A minibinder against a putative bacterial RNA-binding protein

The target is a putative RNA-binding protein from bacteria, with the sequence: MTQRKPLSPTQRKHLKGLAHALKPMVMVGKEGVTESVVTAADEVLATQELIKVRFQEFKEQRNELSEELAERANAHLVGIIGHMATLYRPHANPDKRKIRLPKA

The starting binder has the sequence: DPDDAEDARTAARIRRRLSAFARRHGYTLRFERKPDGYTFRFRTKRAMPFAVLDRKGYSPEEIIAIAEEFLREIQ

The predicted pose of the binder on its target:
């Protein structure tokens, strides 16, 4: 229906700063981005808006799998550092959002 | 189904080990057996992290060790 607008560089930097202290909320095993993983990411994004996902495996495929998970969870992929991908999905209702993004 | 019964026994063993470990660290474990693997929620008042580990490719001992490491990380 609608496409997500890309995060601006300023917005991405803001989210990366907020994500620095976060602990992972979802862990992905050897089968990659399964239905259970997508369901888990969707559930935690709905309440937390900004999460880290830890990959137990997939050293070479991590970027691709991170992009797949973000797409299937209708989230932005903020960045990847080490074994962690940071995902962001604001609450659909602006009044319920916990994170304020800076001006683009 | 004998294979399903064996997997259920394996899952129960994993759940028992991880529940004891999680409780010692201040978490309540919620464990579910799914077609694509096991899910672990480590509930606290602040958050409920998920770990999703596939059934294939990990021994029961590996699943326990990986889940314990994850729990220590989210502390």
């Amino acid at each position: 229906m609608t496409q997500r607008k890309p995060l601006s560089p300023t917005q991405r930097k803001h989210l990366k700063g907020l994500a620095h202290a976060l602990k992972p909320m979802v862990m992905v095993g050897k089968e990659g981005v399964t239905e259970s993983v997508v369901t888990a990411a969707d559930e935690v994004l709905a309440t937390q808006e900004l999460i880290k996902v830890r990959f137990q495996e997939f050293k070479e495929q991590r970027n691709e799998l991170s992009e797949e998970l973000a797409e299937r969870a209708n989230a932005h992929l903020v960045g990847i550092i080490g074994h962690m991908a940071t995902l962001y999905r604001p609450h659909a209702n602006p009044d319920k959002r916990k994170i304020r993004l800076p001006k683009a | 189904d004998p294979d399903d019964a064996e997997d259920a026994r394996t899952a129960a063993r994993i759940r028992r080990r991880l529940s004891a470990f999680a409780r010692r660290h201040g978490y309540t474990l919620r464990f579910e057996r799914k077609p694509d693997g096991y899910t672990f929620r480590f509930r606290t008042k602040r958050a409920m992290p998920f770990a999703v580990l596939d059934r294939k490719g990990y021994s029961p001992e590996e699943i326990i060790a990986i889940a314990e490491e994850f729990l220590r990380e989210i502390q």

All structures and binding effects described here are computed predictions, not measurements.

With D36E, P49A and I66G in place, the binder is predicted to bind far worse than the starting design. In that design, binder loop residue D36 hydrogen-bonds to target T34 and S36, strand residue P49 rests on target M25, and helix residue I66 lies against target M27 and Q56. The variant has no reliable modelled placement. Glycine may both remove packing and loosen the helix, but the swaps cannot be judged separately. The starting design remains the running best.

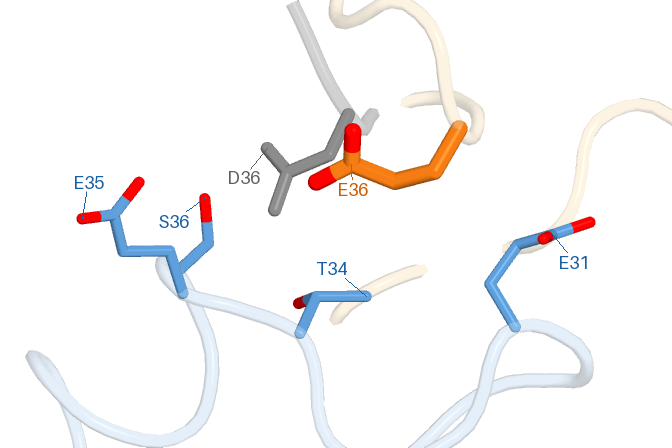
Binder swap D36E, with the old side chain gray, the new one orange, and target E31, T34, E35 and S36 blue. Dashes in these pictures mark polar contacts in a single prediction; only those that persist from model to model count as bonds in the text.

If the binder is edited by D54P, Y58N and E73L, it is expected to bind less strongly. Binder D54 and Y58 originally hydrogen-bond to the backbone of the target loop at K30, while binder E73, in the second helix, forms a salt bridge with target R54. No dependable complex emerges to show which change matters, and the variant is dropped.

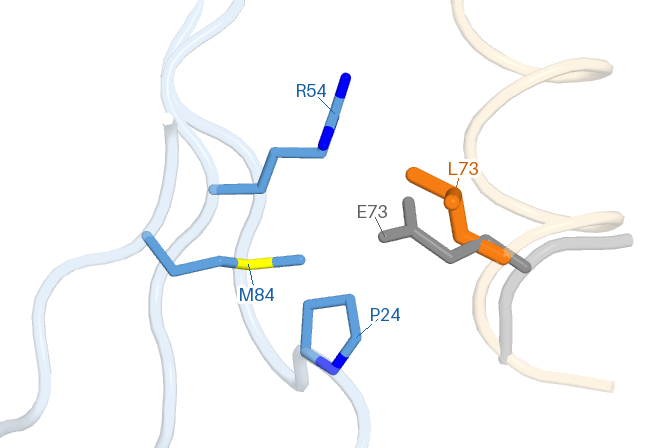
Binder swap E73L beside target P24, R54 and M84.

As a result of D54P and F70Y, predicted affinity decreases. Binder D54, on the third strand, holds the backbone of target K30 and E31, and binder F70 covers target P24 and M27. Proline has neither a polar side chain nor a backbone NH and could disrupt the hold on that loop, although the variant's position is too uncertain to confirm this. Neither swap is kept.

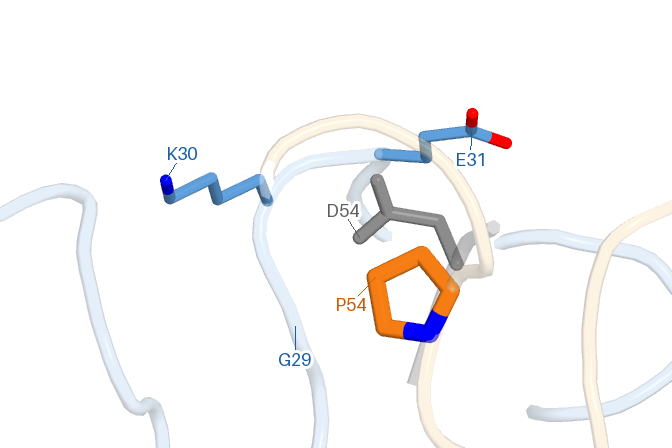
Binder swap D54P beside target G29, K30 and E31.

For F50Y, A51M and Y58Q, predicted binding is about unchanged relative to the running best. Binder Y50 preserves the backbone pairing with target M25 and M27 and still touches A40, but leaves target E43 and V44. Binder M51 meets target M27 as alanine did. Binder Q58 stays against target K30 and now hydrogen-bonds to target Q56. The strand pairing appears to tolerate these side chains, but the running best stays as it is.

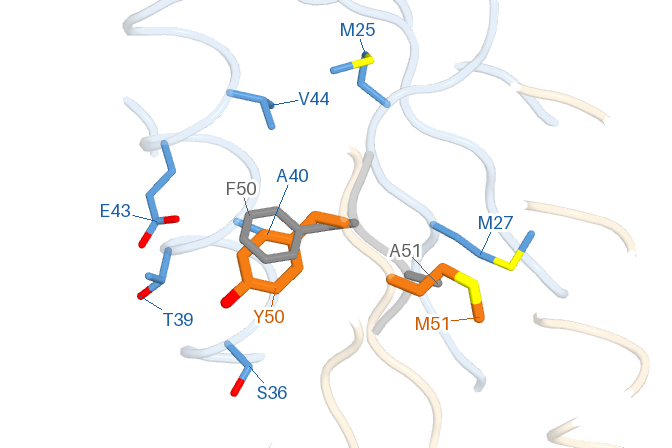
Binder swaps F50Y and A51M with target M25, M27, A40, E43 and V44.

With V52A, D54S and F70Y in place, the binder is predicted to bind worse. In the running best, binder V52 pairs with the backbone of target M27 and G29 and leans on target S36 and V37. Shortening both it and the loop-binding D54 might weaken this end of the strand, but the model gives no trustworthy arrangement for these residues or for Y70. The variant is set aside.

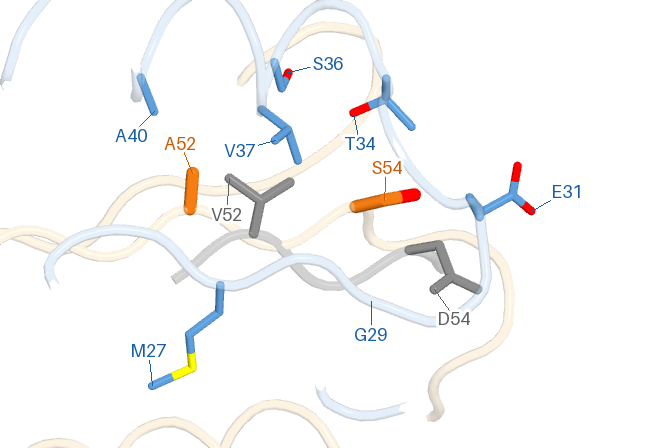
Binder swaps V52A and D54S with target M27, G29, E31, S36 and V37.

If the binder receives P49F, Y58N and F70Y, it is expected to bind far more strongly. Binder F49 reaches target P24 as well as M25, and binder N58 hydrogen-bonds to target K30 while giving up tyrosine's other contacts. Binder Y70 keeps its ring against target P24 and M27 and adds hydrogen bonds to the backbone of P24, M25 and V26. Aromatic rings and a hydroxyl plausibly suit this patch of nonpolar side chains and accessible backbone, though no single swap can take the credit. All three enter the new running best.

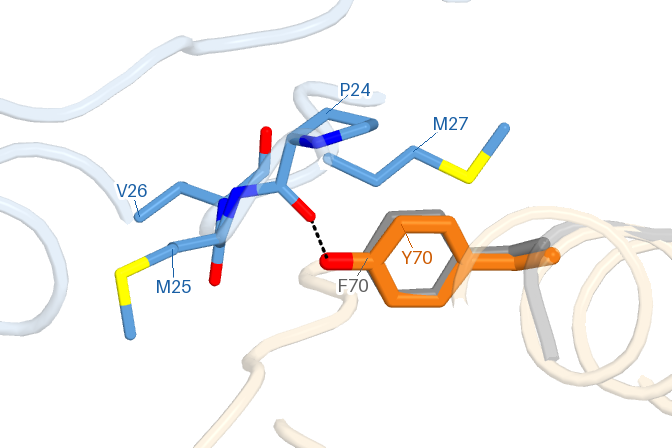
Binder swap F70Y beside target P24, M25, V26 and M27.

As a result of F50Y, E73Y and I74P, modelled affinity falls sharply. Binder Y50 keeps its strand pairing but leaves target V26 and E43. Binder Y73 loses the salt bridge to target R54 and the packing against P24 and R54, and binder P74 has no lasting contact where isoleucine touched target K23 and P24. Since Y50 was tolerated earlier, the helix swaps are the likelier cause, with proline perhaps distorting the last turn. None is retained.

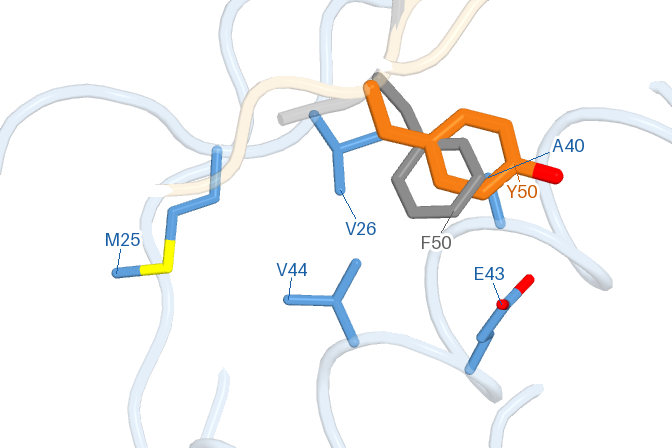
Binder swap F50Y with target M25, V26, A40, E43 and V44.

For F49Y and F50M, the prediction is roughly level with the running best. Binder Y49 stays on target M25 but leaves P24. Binder M50 maintains the backbone pairing and covers target A40, E43 and V44, suggesting that a flexible nonpolar chain can stand in for the ring. The running best keeps both phenylalanines.

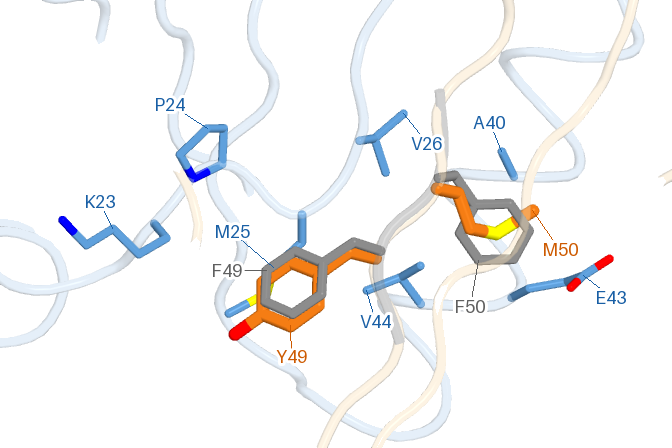
Binder swaps F50M and F49Y with target P24, M25, A40, E43 and V44.

With D36E alone in place, the binder is predicted to bind far better. The longer loop side chain trades a hydrogen bond to target S36 for packing against target E31, a meeting of like charges that does not itself explain the gain. Elsewhere, binder R43 replaces R41 in the salt bridge to target E43, and binder M48 gains contact with target A40 and E43, so the benefit may come from a resettling of the interface. This variant becomes the running best, although the same swap belonged to a losing combination earlier.

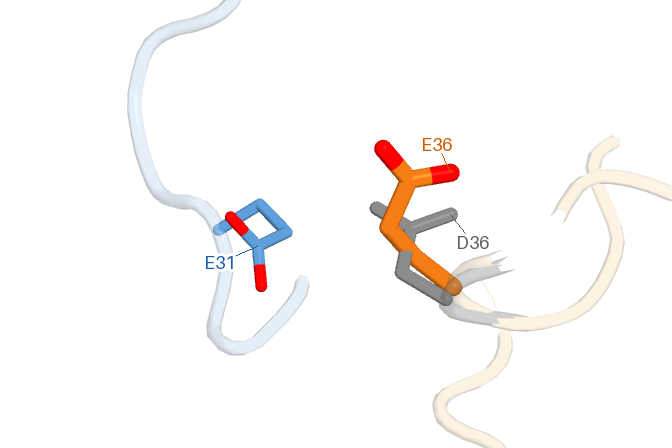
Binder swap D36E beside target E31, with the old binder laid onto the new pose.

If the binder is edited by V52I, I66R and Y70I, it is expected to bind much less strongly. Binder I52 only grazes the target, losing valine's backbone pairing with target M27. Binder R66 puts a positive charge near target R54, where repulsion is likely. Binder I70 still touches target M27 but has no hydroxyl to bond with the backbone of P24 and M25. Any of these could contribute, and all are discarded.

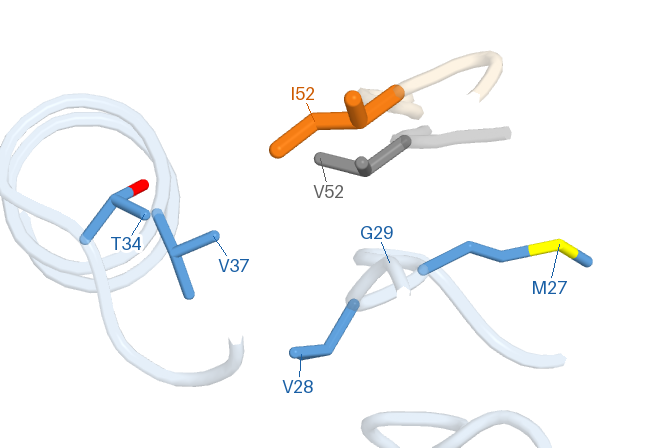
Binder swap V52I with target M27, V28, G29, T34 and V37.

As a result of M48F and I66W, computed affinity drops steeply. Binder F48, on the third strand, meets the same target helix residues as methionine: A40, E43 and V44. Binder W66 spreads from target Q56 onto M27 and R54, while the backbone of binder V52 loses its hydrogen bond to target Q56. The contacts hardly explain so large a loss, though bulky rings may fit poorly here. The running best is unchanged.

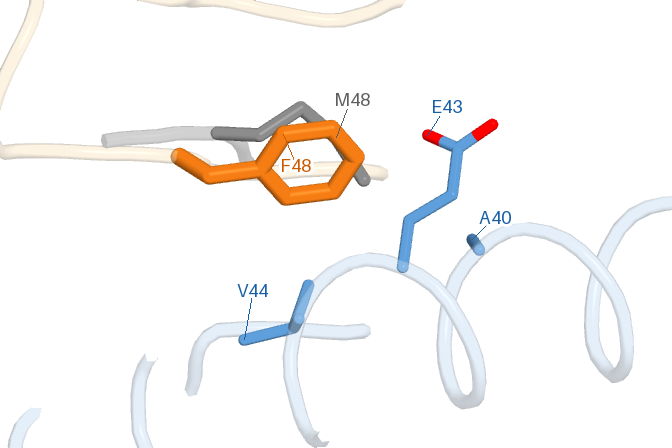
Binder swap M48F beside target A40, E43 and V44.

For A51W, D54K and I66D, predicted binding is greatly weakened relative to the running best. The swaps put a large ring where binder A51 meets target M27, reverse the charge beside target K30, and place an acid where binder I66 rests on target Q56. Crowding, repulsion and charge burial are all possible, but there is no credible bound geometry to distinguish them. The variant is dropped.

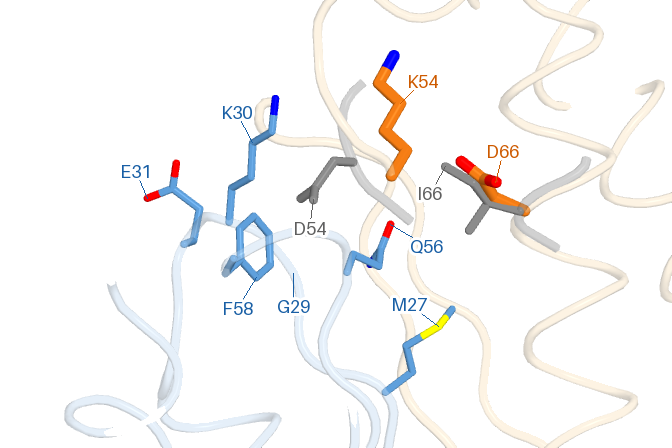
Binder swaps D54K and I66D near target M27, K30, E31 and Q56, with the variant laid onto the earlier design's pose.

With A51Y and E73F in place, the binder is predicted to bind far worse. Despite its size, binder Y51 only brushes target M25 and M27, whereas alanine sat against M27. Binder F73 retains target P24 but loses both packing and salt bridge with target R54. Several contacts that arrived with D36E also revert, hinting at a shift of the whole binder. Neither swap is kept.

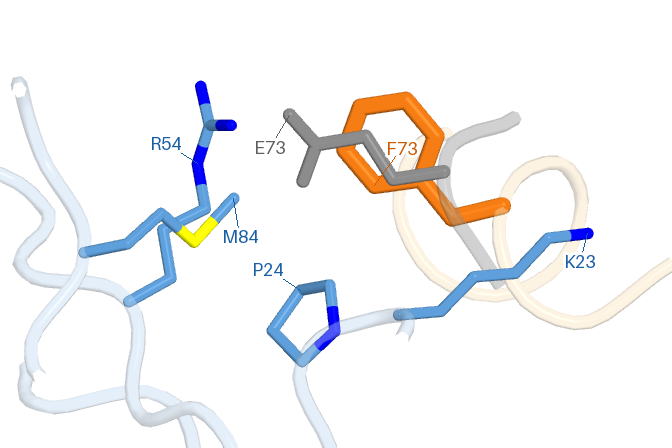
Binder swap E73F with target K23, P24, R54 and M84.

If the binder takes F49M, E73V and Q75Y, it is expected to bind much more weakly. Binder M49 keeps target M25 but exchanges P24 for M27, binder V73 no longer reaches target R54, and the binder's terminal Y75 loses the backbone hydrogen bond to target K23. Binder Y70 also loses its bond to the backbone of target P24. The grip around this target loop seems to loosen, and the running best stands.

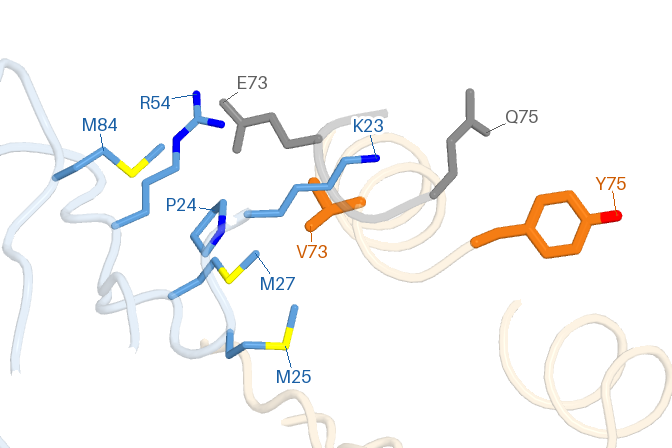
Binder swaps E73V and Q75Y with target K23, P24, M25, M27 and R54.

As a result of I66W alone, predicted affinity decreases. Where binder I66 touches only target Q56, tryptophan also meets target M27 and R54 and hydrogen-bonds to Q56. These added contacts do not explain the loss, which may reflect a strained fit. The steeper fall when M48F accompanied this swap suggests that F48 carried a further cost. Isoleucine stays.

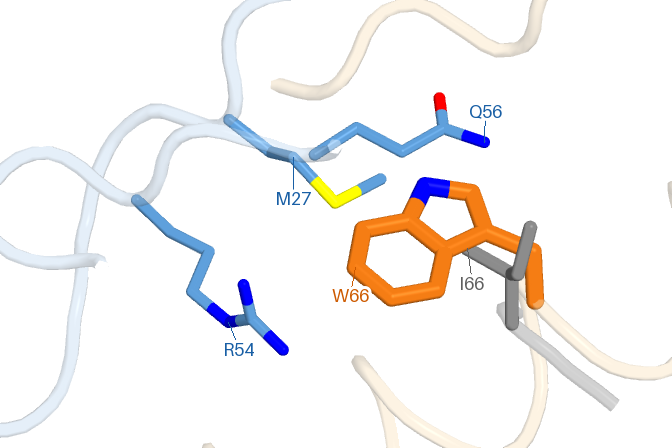
Binder swap I66W beside target M27, R54 and Q56.

For V52A and E73L, predicted binding is improved relative to the running best. Binder A52 gives up contacts with target G29 and Q56 but preserves the backbone pairing with M27. Nearby, binder D54 gains a hydrogen bond to the backbone of target E31, and the backbone of binder G57 bonds to target K30, perhaps because the smaller residue lets this region settle. Binder L73 forfeits the salt bridge yet still lies against target P24 and R54. Tyrosine, phenylalanine and valine all lost that R54 packing, so fit may matter more here than charge. Both swaps appeared earlier in losing variants that also replaced D54. Their separate effects are unknown, and they enter the running best together.

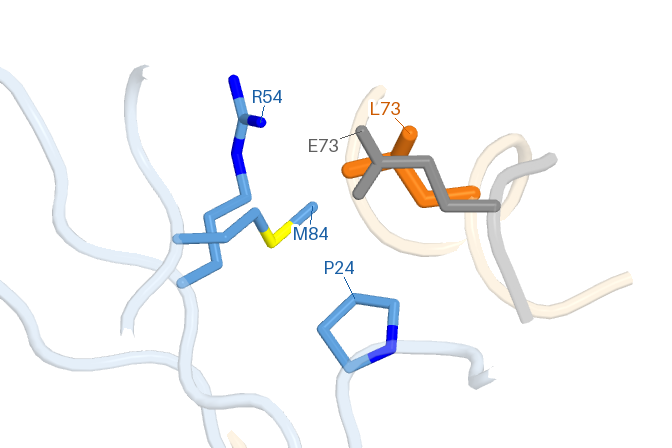
Binder swap E73L with target P24, R54 and M84.

With L53Y and D54Y in place, the binder is predicted to bind far worse. Binder L53 makes only glancing contact with target M27, but binder D54 hydrogen-bonds to the backbone of target K30 and E31. A bulky tyrosine probably cannot reproduce that compact polar contact, though the variant cannot be placed with confidence. It is not carried forward.

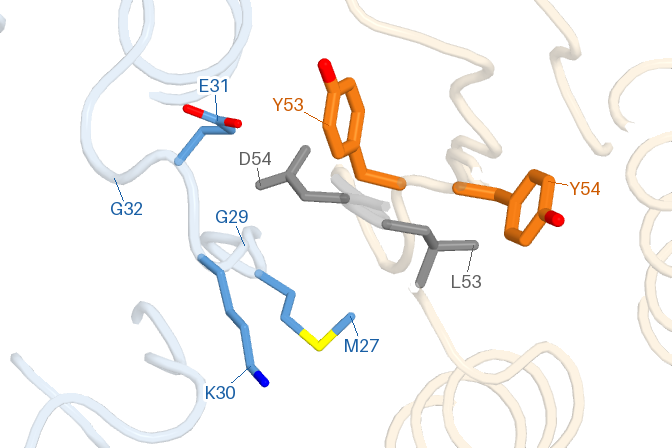
Binder swaps D54Y and L53Y near target M27, G29, K30 and E31, with the variant laid onto the earlier design's pose.

The best design overall carries D36E, P49F, V52A, Y58N, F70Y and E73L, and is predicted to bind far better than the start. Its sequence is: DPDDAEDARTAARIRRRLSAFARRHGYTLRFERKPEGYTFRFRTKRAMFFAALDRKGNSPEEIIAIAEEYLRLIQ

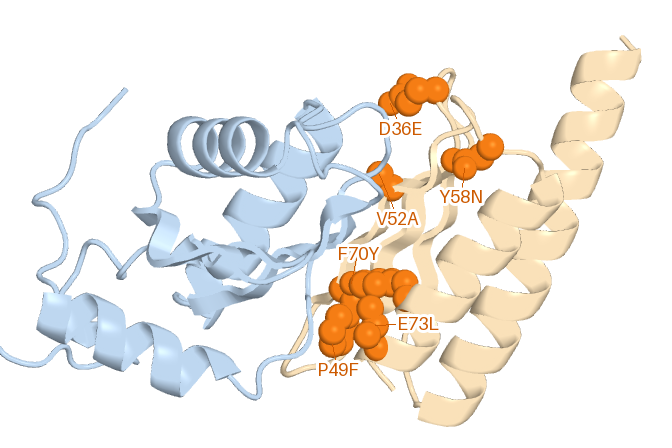
The final complex, with the target pale blue, the binder pale orange, and side chains that differ from the start as orange spheres.

The predictions favor a binder whose strand pairs with the backbone of target M25 and M27 through positions 50 and 52. Along that strand they favor methionine at 48 against the target helix, an aromatic ring at 49 over target M25, a sizeable nonpolar residue at 50, and small side chains at 51 and 52. In the binder's helix they favor isoleucine at 66, tyrosine at 70 to combine packing with hydrogen bonds to the target backbone, and leucine at 73 to span target P24 and R54. Around target K30 and E31, they favor binder E36, D54 and N58. Of the gains, only that from E36 is isolated, while every variant replacing D54 fares worse, always alongside other swaps.

The predictions disfavor tryptophan at binder position 66. Less certainly, because the evidence comes from combined swaps, they disfavor glycine or a charge at 66, large rings at 48, 51 or 73, and proline at 54 or 74. Added bulk appears to count for less on this target than preserved backbone hydrogen bonds and side chains that fit around them.